# Side-chain replacements in a minibinder against eukaryotic translation initiation factor 5A

The target is eukaryotic translation initiation factor 5A.

Target sequence: MSDEEHHFESKADAGASKTFPQQAGTIRKNGYIVIKNRPCKVMEVSTSKTGKHGHAKCHFVGIDIFNGKKLEDIVPSSHNCDVPHVNRTDYQLIDISEDGFVSLLTETGNTKDDLRLPTDENLLSQIKDGFAEGKDLVVSVMSAMGEERICSLKDIGPKN

Starting binder sequence: MERALFRLYERLRRIFRRRRVRREFWKLYRILERTFRRYEKSGDEVDARRALRLAQIILRFLARDQ

Modelled complex:
Amino acid sequence: MSDEEHHFESKADAGASKTFPQQAGTIRKNGYIVIKNRPCKVMEVSTSKTGKHGHAKCHFVGIDIFNGKKLEDIVPSSHNCDVPHVNRTDYQLIDISEDGFVSLLTETGNTKDDLRLPTDENLLSQIKDGFAEGKDLVVSVMSAMGEERICSLKDIGPKN
Amino acid sequence: MERALFRLYERLRRIFRRRRVRREFWKLYRILERTFRRYEKSGDEVDARRALRLAQIILRFLARDQ
């Protein structure tokens, strides 16, 4: 316990559980990996060995799940990588402000109002158009390592 | 619908004026106020439907918070 406490860097809310270890050789495409302290979705994995009996190495190409930048890392197959806990939470969209912030309703009646509309053109248009038409919208919020964004429009209820 | 909306909105106004209401429900109520004001300016049935739905949501949470 005491050995793990100085590992906290950012938030008290989930400092001890932001990531978990997993051997590099078991991480697959479409999984997640931390590269340069960024949560990345694995887009490519390749494995190589140096010589006949050399140690296998994994080459990861990932996309940062928040800023979209490509990142790469090479890790021995037997070594542990950090893998982010990636969570998705659904919220009912109840308002869009003039400055592009959204108001999201939780199951407990709390309002989450610290997120902006997404930057992806297609998703942005779907949300704005659906809201303007009066549809009941449910959005999914992706969270990892202390960051969050709207990642998809999960459900469009009937117009009523 | 407009009658139902006005009735529910007035009921909520009295509740929020007279009761100690949790902070999170006040945030919802302020969103309802903005939505209602939009309806008053626009006359748009979408805004009325939105406001009515919010009013119903708030009432459900208030009922659960016994």

All structures and binding changes described here are computational predictions, not measurements.

## 1. I31→V

In binder helix 2, I31→V is predicted to improve binding. Valine keeps isoleucine's packing against target I94 and D95, and binder K27 gains a hydrogen bond to the backbone of target T111. The smaller side chain may let the helix settle closer. This mutant becomes the incumbent.

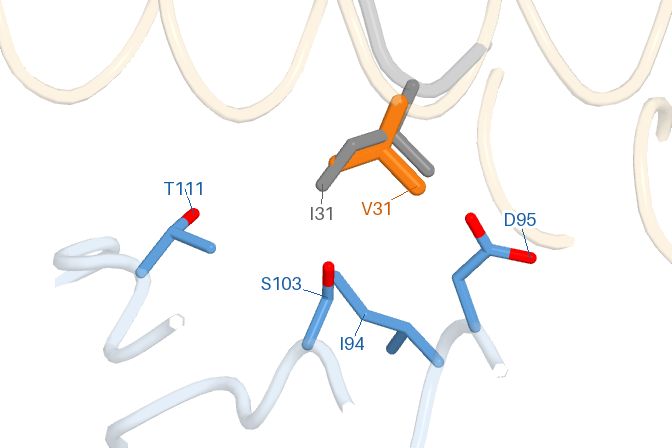
I31→V near target I94, D95, S103 and T111, with the old side chain in gray, the new one in orange and target residues in blue. Each close-up shows one of several predicted models, with close polar atoms joined by dashes; the text follows the consensus of the predictions, so the two can differ.

## 2. K27→E

The predicted effect of K27→E, in helix 2, is strongly negative. Lysine forms a salt bridge with target D113, packs against target T111 and hydrogen-bonds to its backbone. Glutamate only grazes T111, and its negative charge is probably repelled by D113. Lysine stays.

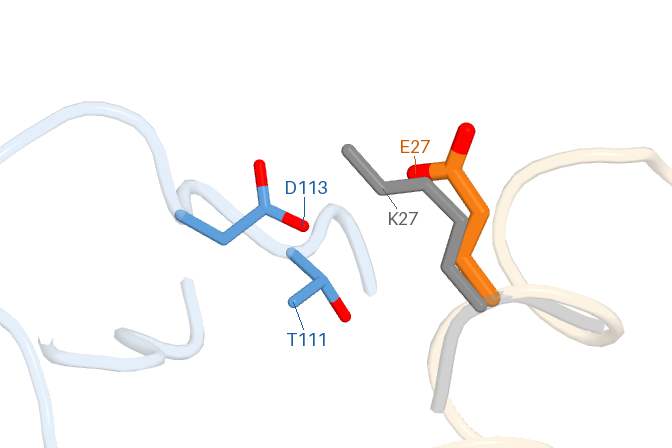
K27→E with target T111 and D113.

## 3. R50→N

R50→N, in helix 3, comes out far behind in the prediction. Arginine lies against target F131 and hydrogen-bonds to its backbone, whereas the mutant has no reliably modelled binding position. Asparagine is plausibly too short to do both jobs, and it is not adopted.

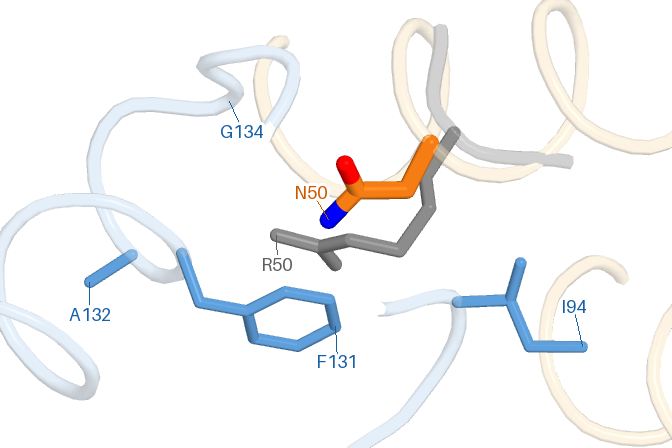
R50→N with target I94, F131, A132 and G134.

## 4. R49→M

Predicted binding is essentially unchanged by R49→M in helix 3. Arginine rests against target N160, while methionine meets target G134 instead, and binder V46 loses its contact with target E133. The positive charge seems dispensable here, but the incumbent stands.

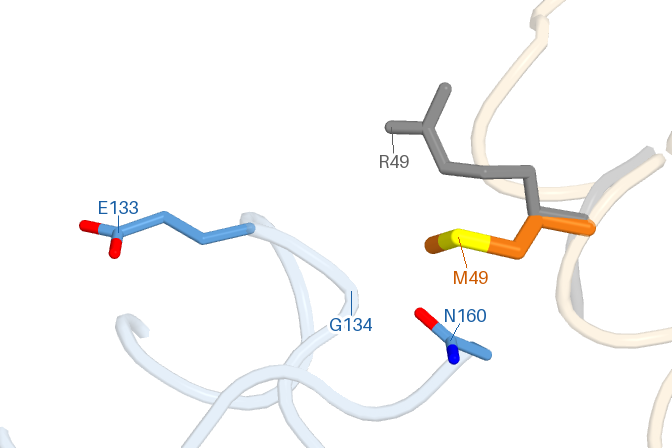
R49→M with target E133, G134 and N160.

## 5. V46→G

V46→G, near the start of helix 3, is computed to be highly unfavorable. Valine packs against target E133, but glycine hardly reaches target G134. Binder R53 also trades its salt bridge with target D136 for a hydrogen bond to the G134 backbone. Since mutant 4 loses the E133 contact harmlessly, glycine's flexibility or the lost salt bridge may matter more. Valine is retained.

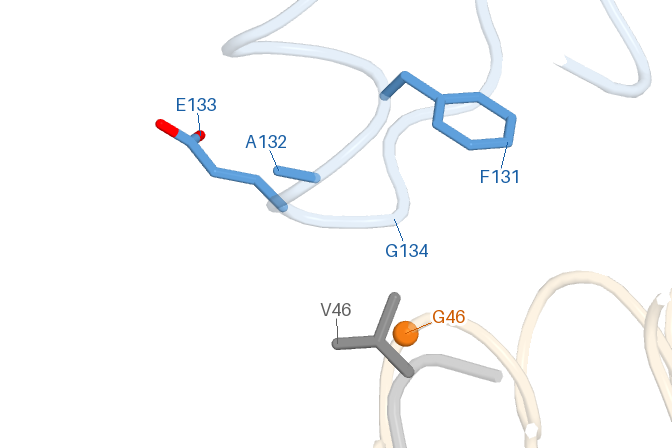
V46→G with target F131, A132, E133 and G134.

## 6. F61→Y

F61→Y, in helix 3, is predicted to impair binding severely. Phenylalanine covers target L105, E107, T108 and G109, of which tyrosine keeps only G109. Binder E24 also loses contact with G109, and binder R53 its packing against target D136. The added hydroxyl probably displaces the ring from a snug site. The replacement is dropped.

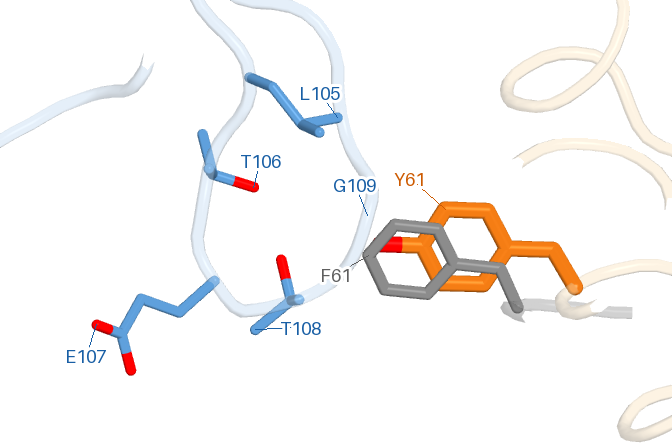
F61→Y with target L105, T106, E107, T108 and G109.

## 7. L54→Q

By the score, L54→Q in helix 3 is far inferior to the incumbent. Leucine makes a hydrophobic contact with target I94, which glutamine exchanges for a hydrogen bond to the I94 backbone. That bond apparently cannot repay the lost packing and the cost of shielding an amide from water. Leucine remains.

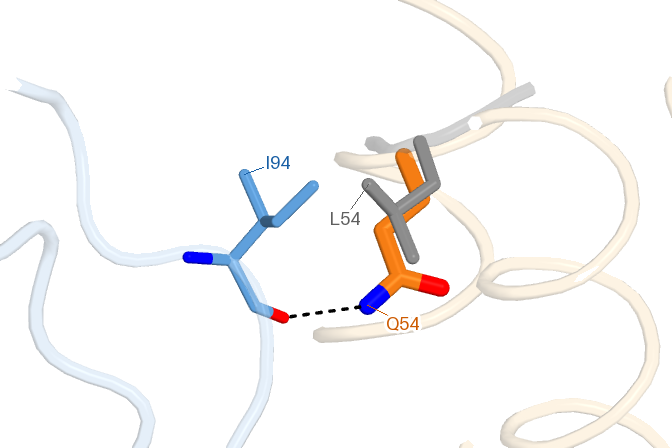
L54→Q with target I94.

## 8. R49→S

R49→S is computed to be about neutral and is not carried forward. Serine retains only a trace of arginine's contact with target N160. With methionine also tolerated, this helix 3 position seems to demand neither length nor charge.

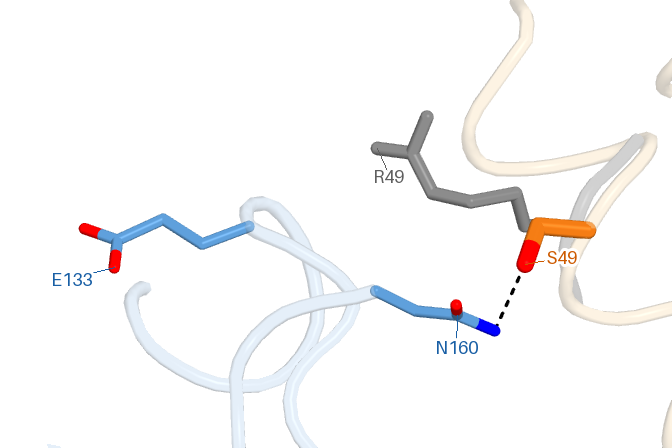
R49→S with target E133 and N160.

## 9. E24→K

E24→K, in helix 2, comes out ahead in the prediction. Glutamate packs against target G109 and N110; lysine keeps the N110 contact and hydrogen-bonds to the backbone of target T108. Its amine can donate to a backbone carbonyl, as a carboxylate cannot, and the positive charge may suit a region containing target E107 and D113. This mutant, which also carries V31, is the new incumbent.

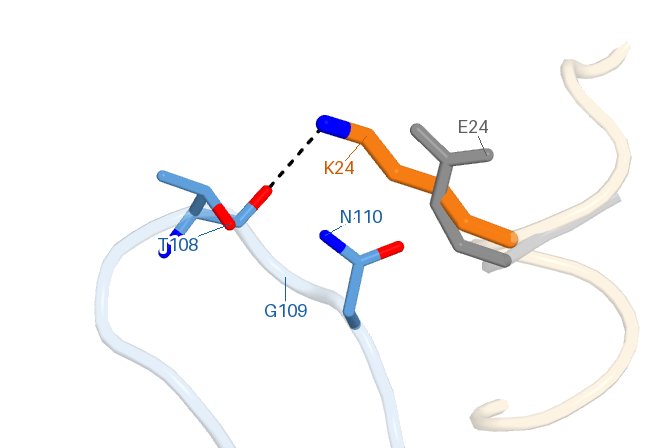
E24→K with target T108, G109 and N110.

## 10. T35→L

T35→L, in helix 2, leaves predicted binding about level. Threonine has no persistent target contact, while leucine reaches target D95 as binder V31 loses touch with it. Binder K24 gains packing against target G109, and binder R53 a hydrogen bond to the target G134 backbone. Contacts seem to be redistributed without net benefit, and threonine stays.

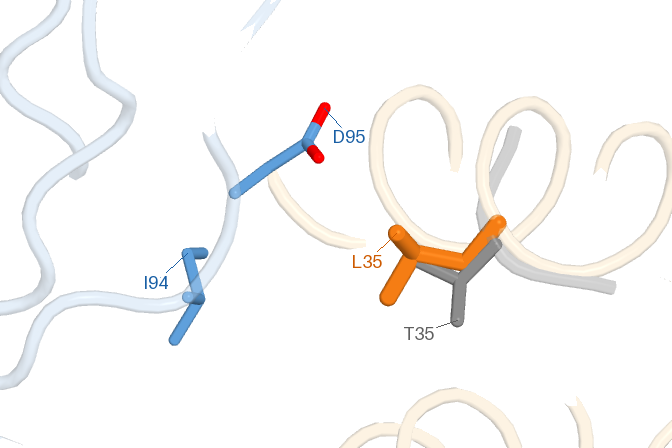
T35→L with target I94 and D95.

## 11. R64→A

The predicted effect of R64→A, late in helix 3, is negligible. Neither side chain engages the target consistently, which probably explains why the arginine can be removed so cheaply. The incumbent is unchanged.

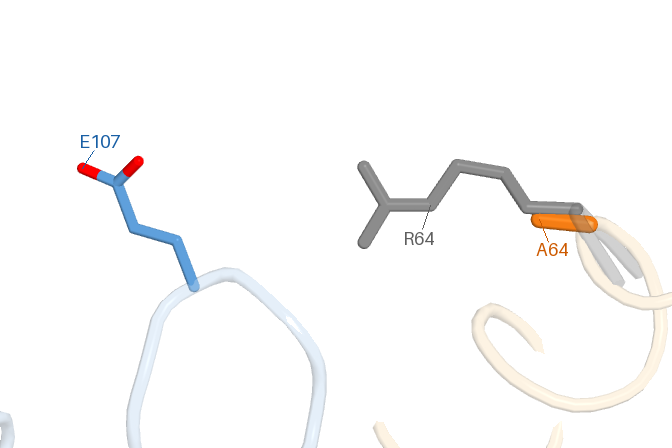
R64→A with target E107.

## 12. R50→L

R50→L is computed to be strongly unfavorable. As with asparagine, no dependable binding position emerges. Leucine offers a nonpolar surface but cannot reproduce arginine's hydrogen bond to the target F131 backbone. Together, the two mutants suggest that this helix 3 position needs reach combined with a donor at the tip, so arginine is kept.

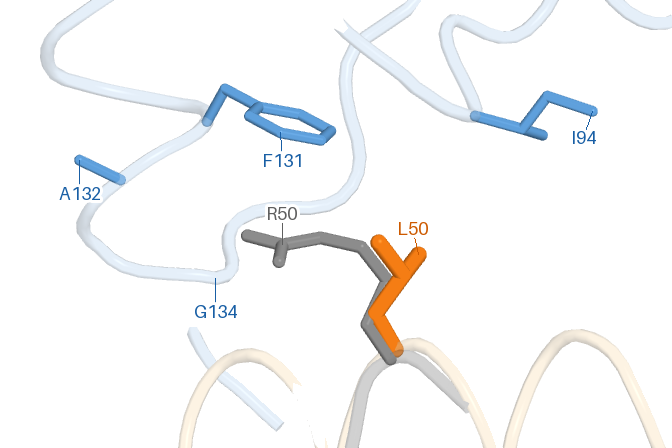
R50→L, laid onto the earlier design's pose, with target I94, F131, A132 and G134.

## 13. L28→I

L28→I, in helix 2, is inferior by the score. Isoleucine preserves leucine's packing against target L105 and adds target I94, but binder K27 loses its hydrogen bond to the target T111 backbone. Branching closer to the main chain may shift the helix enough to break that bond. The replacement is set aside.

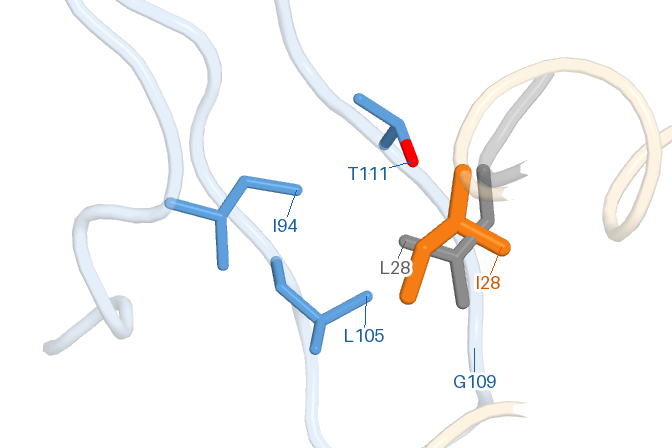
L28→I with target I94, L105, G109 and T111.

## 14. R38→Q

R38→Q, in helix 2, is predicted to impair binding greatly. Arginine forms a salt bridge with target D95, whereas the shorter, neutral glutamine finds no steady partner. A new hydrogen bond from binder R49 to the target E133 backbone appears not to compensate, and the incumbent stands.

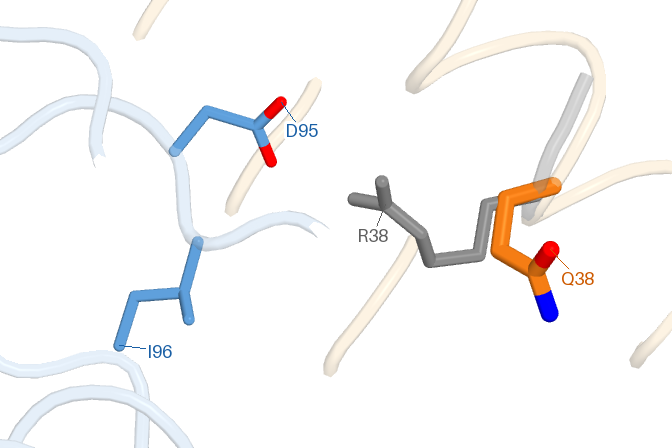
R38→Q with target D95 and I96.

## 15. L28→W

The predicted effect of L28→W is sharply negative. Leucine sits against target L105, but with tryptophan the binder cannot be placed with confidence. The indole ring is probably too bulky. Given the smaller penalty for isoleucine, shape seems to matter here beyond hydrophobicity, and leucine is retained.

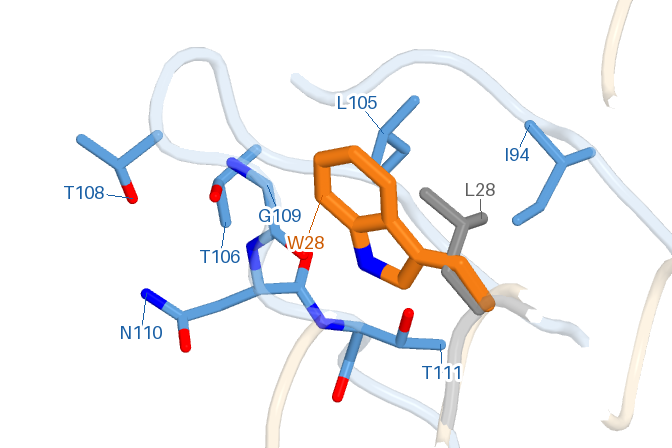
L28→W, laid onto the earlier design's pose, with target I94, L105, T106, T108, G109, N110 and T111.

## 16. V46→P

V46→P comes out roughly even in the prediction and is not adopted. Proline packs against target E133 as valine does, while binder R49 and R53 gain hydrogen bonds to the backbones of target E133 and G134, respectively. Proline is often tolerated at the start of a helix, and unlike glycine it provides both a packing surface and a restrained backbone.

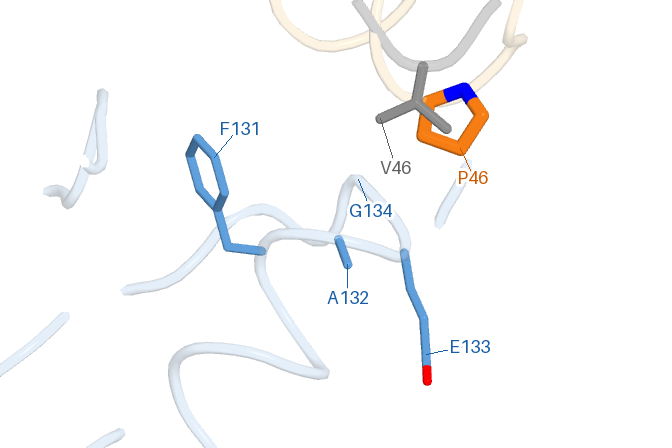
V46→P with target F131, A132, E133 and G134.

## 17. R38→N

R38→N falls far behind the incumbent in the prediction. Asparagine gives up the salt bridge with target D95 and makes no lasting contact in its place. The similar result with glutamine suggests that a neutral amide cannot stand in for arginine's charge and reach. Arginine stays.

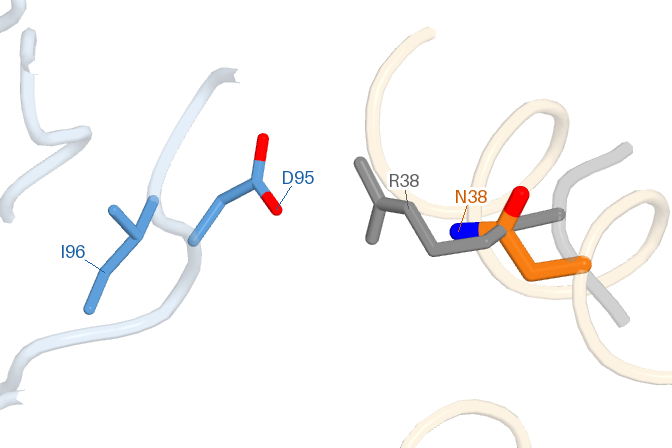
R38→N with target D95 and I96.

## The best design

The best design is mutant 9, carrying E24→K/I31→V. It is far superior to the starting binder by the score, and its interface is predicted with confidence.

Final binder sequence: MERALFRLYERLRRIFRRRRVRRKFWKLYRVLERTFRRYEKSGDEVDARRALRLAQIILRFLARDQ

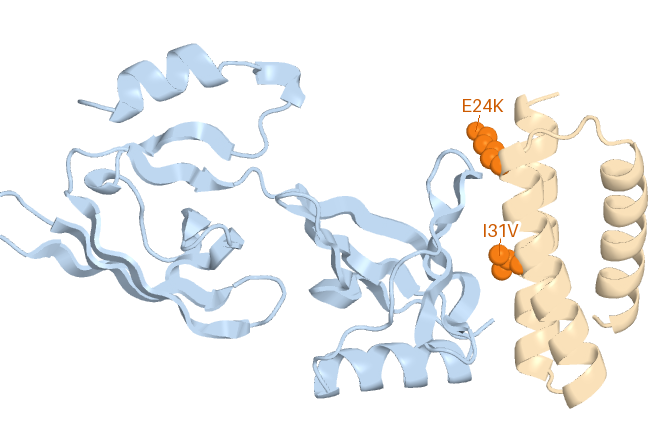
The whole final complex, with the target in pale blue, the binder in pale orange and the side chains that differ from the start as orange spheres.

## What the target wants from a binder

The predictions favor closely fitted nonpolar side chains over target I94 and L105. Binder V31 and L54 cover I94, while binder L28, I57 and F61 meet L105, with F61 extending over target E107 to G109. Valine is preferred to isoleucine at 31, leucine to isoleucine or tryptophan at 28, and phenylalanine to tyrosine at 61.

Around this patch, the predictions favor long, positively charged donors. Binder K27 pairs with target D113, and binder R34 and R38 with target D95, although R34, like I57, is untested by replacement. Binder K24, K27 and R50 hydrogen-bond to the target backbone at T108, T111 and F131, respectively. Binder position 46 accepts valine or proline against target E133, and positions 35, 49 and 64 tolerate the replacements tried.

The changes to avoid, by these predictions, are glutamate at 24 or 27, shorter neutral residues at 38 or 50, glycine at 46, added bulk at 28, and polar groups at 54 or 61. A new contact alone is a poor guide, since several mutants gain one and still come out level or behind.